# Reading a nanobody interface, swap by swap

The target, from a peptidase S12 Pab87-related C-terminal domain-containing protein: MLPAATLERYAGRYHANRVGNIVVSIDGNHLKLVAGSFVATLYAESTTRFFAIERDIRFDFEIDDNGHPATLAIDENGVVSERALREK

The starting binder, a 125-residue nanobody: EVQLVESGGGVVQPGGSLRLSCAASGFTSTNSPMYWYRQAAGIERELIASIFRRGRTRYVDSVKGRFTISRDNSENTMYLQMNSLRAEDTGLYYCAKEDSSVFYYHALGPPDLYWGQGTLVTVSS

Folding the sequences together gives this model.
């Protein structure tokens, strides 16, 4: 279980061309991800790598050189299918 | 015609164990993802364990370490081994399986699931 401060830095809006708008928020001790009709609690594998239980899918937060989350890699069935860019 | 039939539910004391089974028939793919959900009275159905096409398993925090999902593709049957049962585990347990006729799996859309009728688990002293 990650500290709340660690989770809070990932919250925000992300955008990918195919998936569209992604909203990541805090829900109790976990991150919650909403993308269209897809809603999932994210469970941590590491400080930056999370997984869903509804699908065989991981969400990897990619940190820029300044230590800020810049992109969210969407790993579907073991293959990164898309990267979502963090909005403002 | 697709069908999922759960069995193995019953009454058990706290700390006890049960093994649930889900027999699948009529599906095109035996290895498409399968799931266990549970529903306590007055609460919405909750996904608790998943087993995916390549065998990866996932659990919600409340059951991790106590429950084990497994699958025998040769018998087209999924199992849920439930150990160290608690009163809050009481509920109706449902098996669900993805429709394997859809080759492209859109990860960010809801899966098309087929459902069993459920098997009741009661944990009481």
């Amino acid at each position: 279980m990650l500290p709340a401060a660690t989770l809070e830095r990932y919250a925000g809006r992300y955008h990918a061309n195919r998936v569209g708008n992604i909203v990541v928020s805090i829900d109790g001790n976990h991150l919650k991800l909403v993308a269209g009709s897809f809603v999932a609690t994210l469970y941590a594998e590491s400080t930056t790598r999370f997984f869903a239980i509804e699908r065989d899918i991981r969400f990897d937060f990619e940190i820029d050189d300044n230590g800020h989350p810049a992109t969210l890699a969407i790993d579907e069935n073991g293959v990164v299918s898309e990267r979502a860019l963090r909005e403002k | 015609e697709v069908q999922l039939v759960e069995s193995g539910g019953g009454v058990v004391q706290p700390g006890g164990s049960l093994r649930l089974s889900c027999a699948a028939s009529g599906f095109t793919s035996t290895n498409s993802p399968m799931y266990w959900y549970r529903q306590a009275a007055g609460i919405e159905r909750e996904l608790i364990a998943s087993i995916f096409r390549r065998g990866r398993t996932r659990y919600v925090d409340s059951v991790k370490g106590r429950f084990t999902i497994s699958r025998d593709n040769s018998e087209n049957t999924m199992y849920l081994q439930m150990n160290s049962l608690r009163a809050e585990d009481t509920g109706l347990y449902y098996c669900a399986k993805e429709d394997s006729s859809v080759f492209y799996y859109h990860a960010l859309g809801p899966p098309d699931l087929y459902w069993g009728q459920g098997t009741l688990v009661t944990v009481s002293s």

The site centers on a target loop running from A52 to I57, where hydrophobic I53 precedes the charged E54, R55 and D56. It also includes a hydrophobic patch around target V19, F38 and F59. The binder meets it with its framework and its variable loops, CDR1 to CDR3. Numbering is sequential along each chain, with no antibody scheme.

Every structure and binding outcome here comes from computation rather than experiment. Each mutant is compared with the parent sequence, meaning the best design so far.

## 1. R56G

Is R56G likely to reinforce the interaction with the target? No, predicted binding stays about the same.

In CDR2, R56 forms a salt bridge with target D56 but lies near the positive target R58. Glycine makes no steady contact, while binder R58 switches its salt bridge from target E45 to D56 and hydrogen-bonds to the backbone of target A52 and R55. This may offset the loss. The swap is not kept.

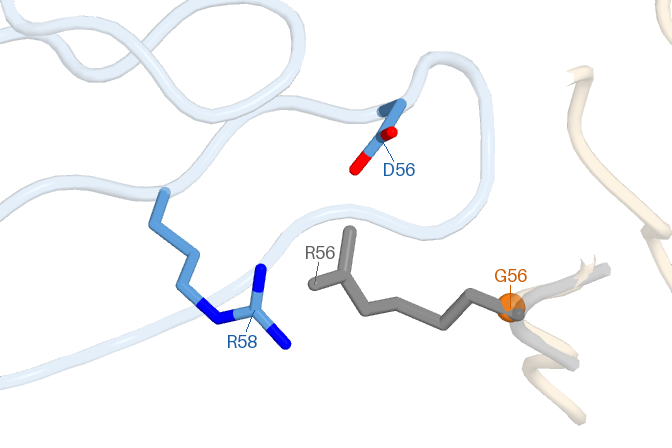
R56G beside target D56 and R58, with the old side chain gray, the new one orange and target residues blue. These views use one predicted model apiece and draw its polar contacts as dashes; the discussion ignores those that don't recur across predictions.

## 2. R58L

Is binding preserved in the R58L mutant? No, it is predicted to fall sharply.

Binder R58, in CDR2, pairs with target E45 and rests against target F51 and I53. With leucine, no reliable bound arrangement emerges. Hydrophobic character alone apparently cannot replace arginine's reach and charge.

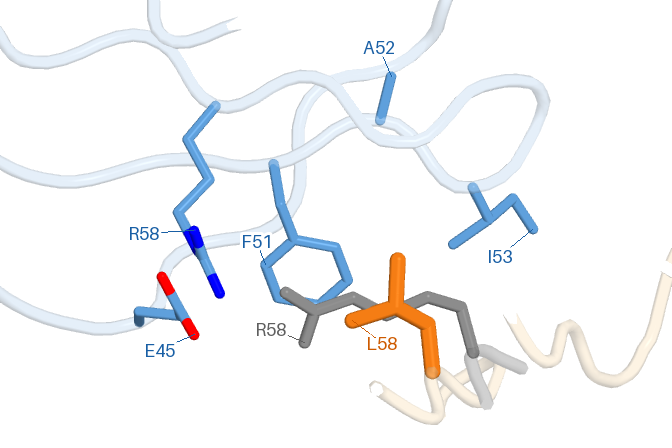
R58L with target E45, F51, I53 and R58.

## 3. S50R

Is S50R worth pursuing for binding? No, it is expected to bind far worse.

The small CDR2 serine hydrogen-bonds to the backbone of target I53. The mutant cannot be placed on the target with confidence, perhaps because arginine is too long for such close quarters.

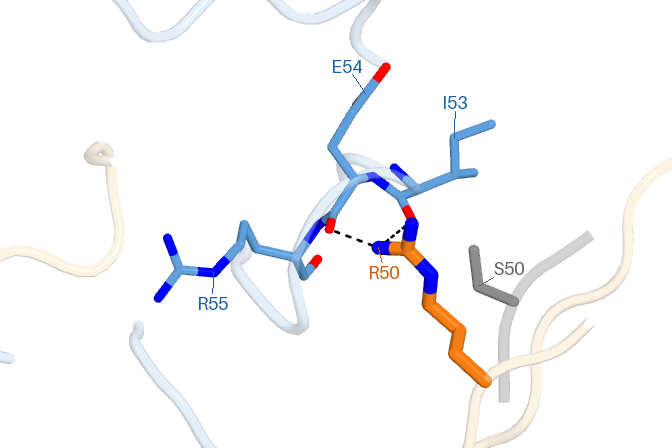
S50R with target I53, E54 and R55.

## 4. F52W

Does binding get worse or better with F52W? Much worse, according to the prediction.

F52 in CDR2 lies against target R55 and D56. Tryptophan is also aromatic, but its larger ring system may not fit. The resulting complex is too uncertain to show new contacts.

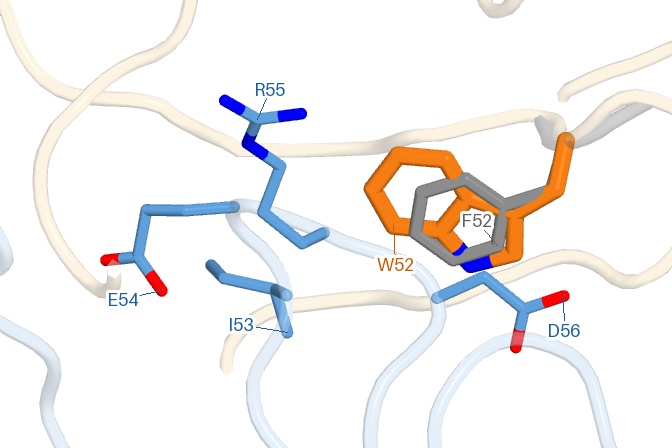
F52W laid onto the earlier design's pose, with target I53, E54, R55 and D56.

## 5. P33D

Does P33D make this a better binder? Yes, the predicted gain is large.

Neither proline nor aspartate at this CDR1 position touches the target steadily. Elsewhere, binder Y35 gains packing against target E54, and binder E98 forms a salt bridge with target R55. The benefit may be indirect, through loop shape or charge. P33D joins the parent sequence.

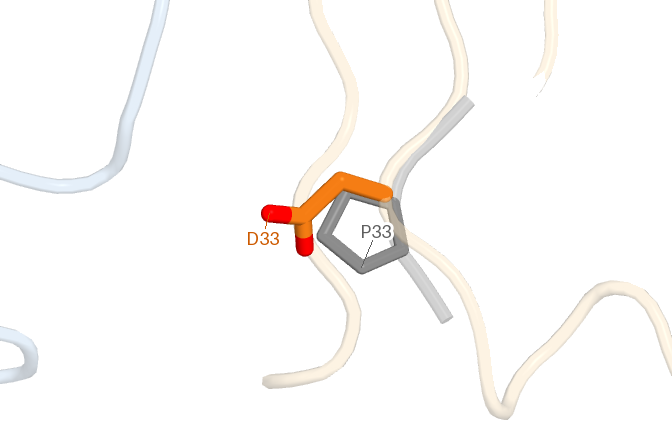
P33D, with no target residue close enough to draw.

## 6. A107R

Is the interaction likely to be reinforced by A107R? No, it is predicted to remain much as it is.

In the current parent sequence, A107 of CDR3 only grazes target R18, R55, I57 and E76. Arginine merely brushes R18, while binder L108 adds contact with target F59. The new charge seems to find no partner, and alanine stays.

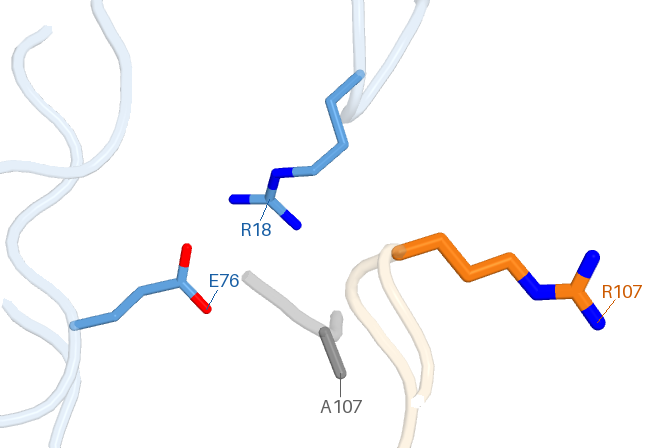
A107R with target R18 and E76.

## 7. R58W

Does the R58W mutant preserve binding? No, computed binding is greatly reduced.

Tryptophan could in principle cover target F51 and I53, but it cannot reproduce arginine's salt bridge to target E45. That explanation remains an inference, since the mutant has no trustworthy pose.

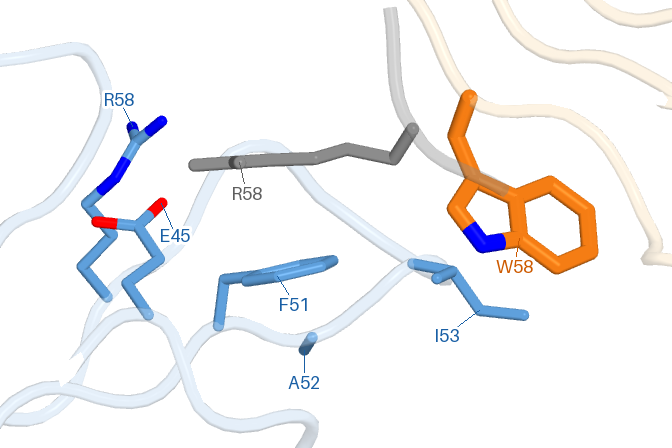
R58W with target E45, F51, I53 and R58.

## 8. R58N

Is R58N worth pursuing? No, its predicted binding is far weaker.

Asparagine still lies against target F51 and I53 but loses the salt bridge to target E45. Other contacts shift: binder R54 gains a salt bridge to target D56, while binder E98 and P110 lose their bonds to target R55. Together with leucine and tryptophan, this suggests that the position needs a long, positive side chain.

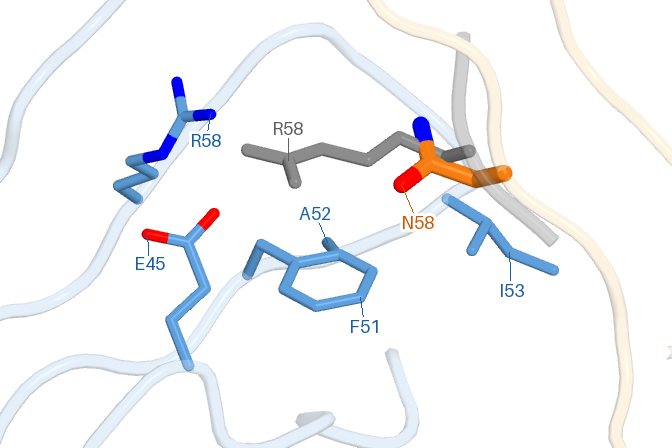
R58N with target E45, F51, I53 and R58.

## 9. A107N

Is binding worse or better with A107N? Most likely neither, as modelled.

Like alanine, asparagine makes only glancing contact, now just with target R18. Binder L108 gains a backbone hydrogen bond to target R55 and packing against target F59, while binder E98, G109 and P110 lose their bonds to R55. These changes may cancel out, and the swap is dropped.

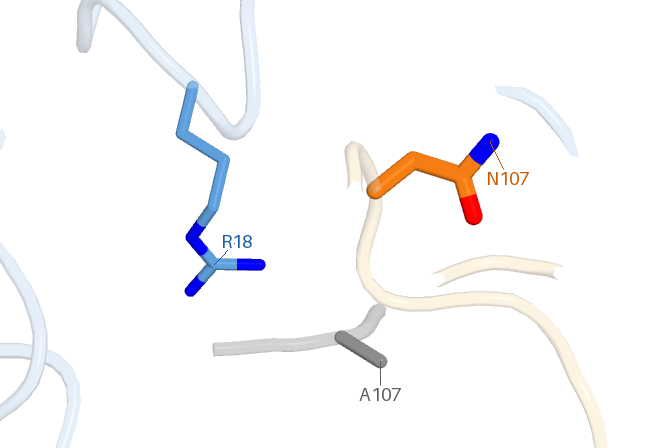
A107N near target R18, with the old binder laid onto the new pose.

## 10. F52R

Does F52R make a better binder? No, the prediction is for a worse one.

Phenylalanine now covers target I53, R55 and D56. Arginine keeps the D56 contact and hydrogen-bonds to the backbone of I53 and R55. However, binder S50 loses its bond to target I53, and binder R56 its salt bridge to target D56. The new bonds seem not to repay these losses.

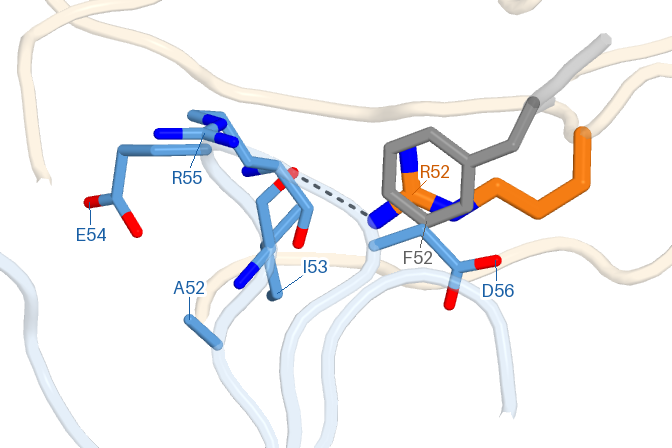
F52R with the target loop from A52 to D56.

## 11. F52I

Is F52I likely to strengthen the interaction? No, it is predicted to undermine it severely.

Isoleucine replaces the flat ring against the target loop with a branched hydrophobic group, and no dependable complex results. As tryptophan and arginine also fare worse, phenylalanine's particular size and shape probably matter.

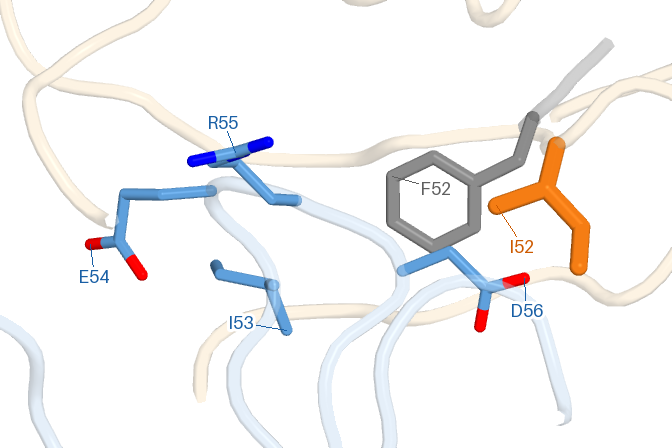
F52I with target I53, E54, R55 and D56.

## 12. S29D

Is binding preserved with S29D? Yes, it is predicted to be preserved and improved.

This CDR1 position has no lasting target contact before or after the swap. The only addition is binder F52 settling against target E54, so contacts do little to explain the gain. S29D is carried forward alongside P33D.

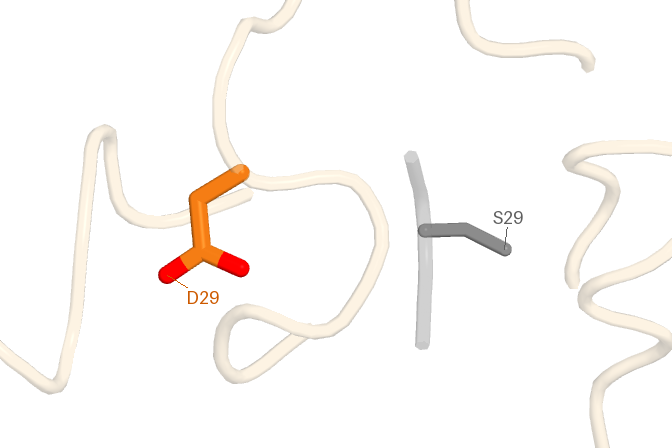
S29D, with the old binder laid onto the new pose and no target residue near enough to draw.

## 13. L108T

Is the L108T mutant worth pursuing? No, it is expected to bind much more weakly.

L108 in CDR3 nestles against target V19, F38 and F59. Threonine gives up that packing, although its backbone and that of binder G109 hydrogen-bond to target S37. A short, polar side chain probably covers this hydrophobic patch poorly.

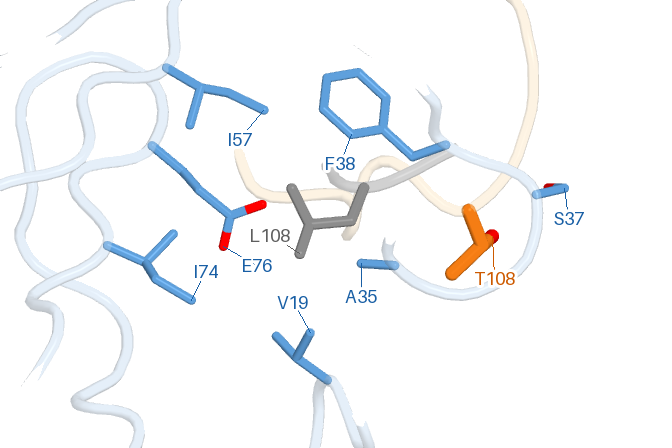
L108T with target residues including V19, S37 and F38.

## 14. L108W

Does binding get worse or better with L108W? Neither, the prediction suggests.

Tryptophan retains leucine's contacts and extends to target A35, I57, I74 and E76. It also hydrogen-bonds to E76 and, through its backbone, to target S37. The patch appears to accept a larger residue, but extra contacts need not mean stronger predicted binding. Leucine stays.

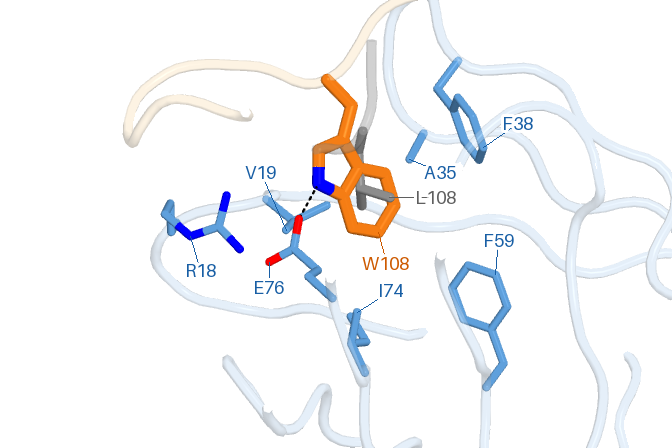
L108W with target residues including V19, F38, F59 and E76.

## 15. G109S

Does G109S make this a better binder? Yes, a far better one by computation.

Serine keeps the backbone hydrogen bond that this CDR3 glycine makes to target R55. Nearby, the backbone of binder Y105 now bonds to target R18, and binder H106 leans on target R18 and V19. Some contacts go, including hydrogen bonds from binder R54 and P110. Being less flexible than glycine, serine may steady a favorable loop shape. G109S enters the parent sequence.

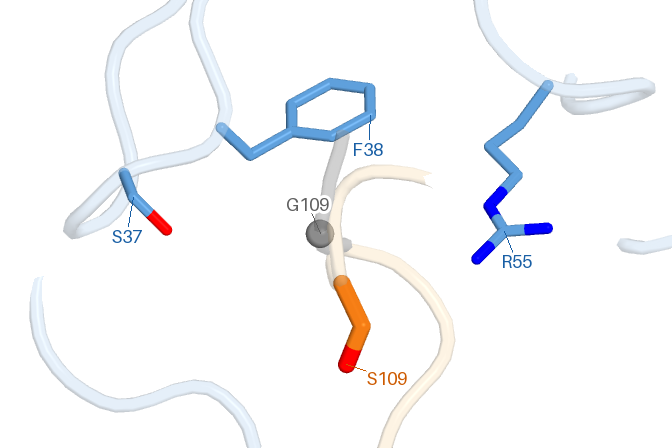
G109S with target S37, F38 and R55.

## 16. R54H

Is R54H likely to reinforce the interaction? No, modelled binding is essentially unchanged.

Arginine and histidine at this CDR2 position both rest against target N77, so the contact does not seem to require arginine. Binder R56 gains a hydrogen bond to N77 without evident benefit. The swap is not kept.

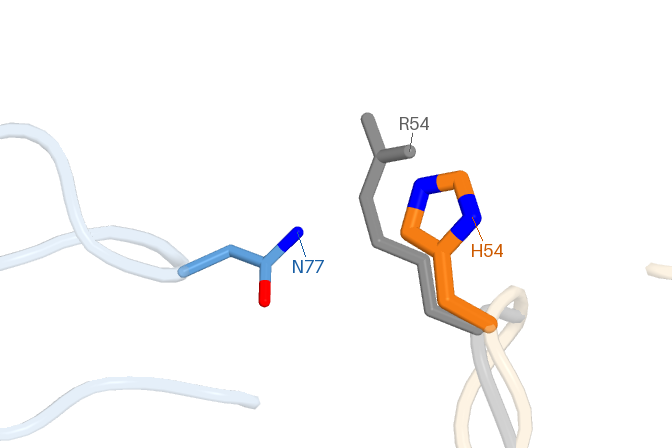
R54H with target N77.

## What this target wants from a binder

The best design carries S29D, P33D and G109S. It has a confidently modelled interface and is predicted to bind far better than the start.

Its sequence: EVQLVESGGGVVQPGGSLRLSCAASGFTDTNSDMYWYRQAAGIERELIASIFRRGRTRYVDSVKGRFTISRDNSENTMYLQMNSLRAEDTGLYYCAKEDSSVFYYHALSPPDLYWGQGTLVTVSS

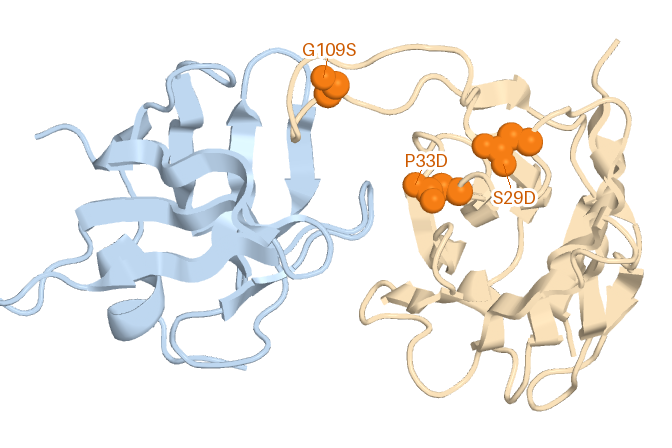
The whole final complex, with the target pale blue, the binder pale orange and the side chains changed by S29D, P33D and G109S as orange spheres.

Along the target's central loop, the predictions favor keeping the binder's CDR2 core: a small hydrogen-bonding serine at 50, a phenylalanine ring at 52, and an arginine at 58 that lies on target F51 and I53 while reaching E45. In CDR3, they favor a sizeable hydrophobic residue at 108, either leucine or tryptophan, over target V19, F38 and F59.

Around these anchors, they favor aspartate at binder positions 29 and 33 and serine at 109, all of which seem to act indirectly. Binder positions 54, 56 and 107 tolerate the swaps tried but gain nothing. The predictions argue against a bulky arginine at 50, replacing the phenylalanine at 52, removing the positive charge at 58, or putting a small polar residue at 108.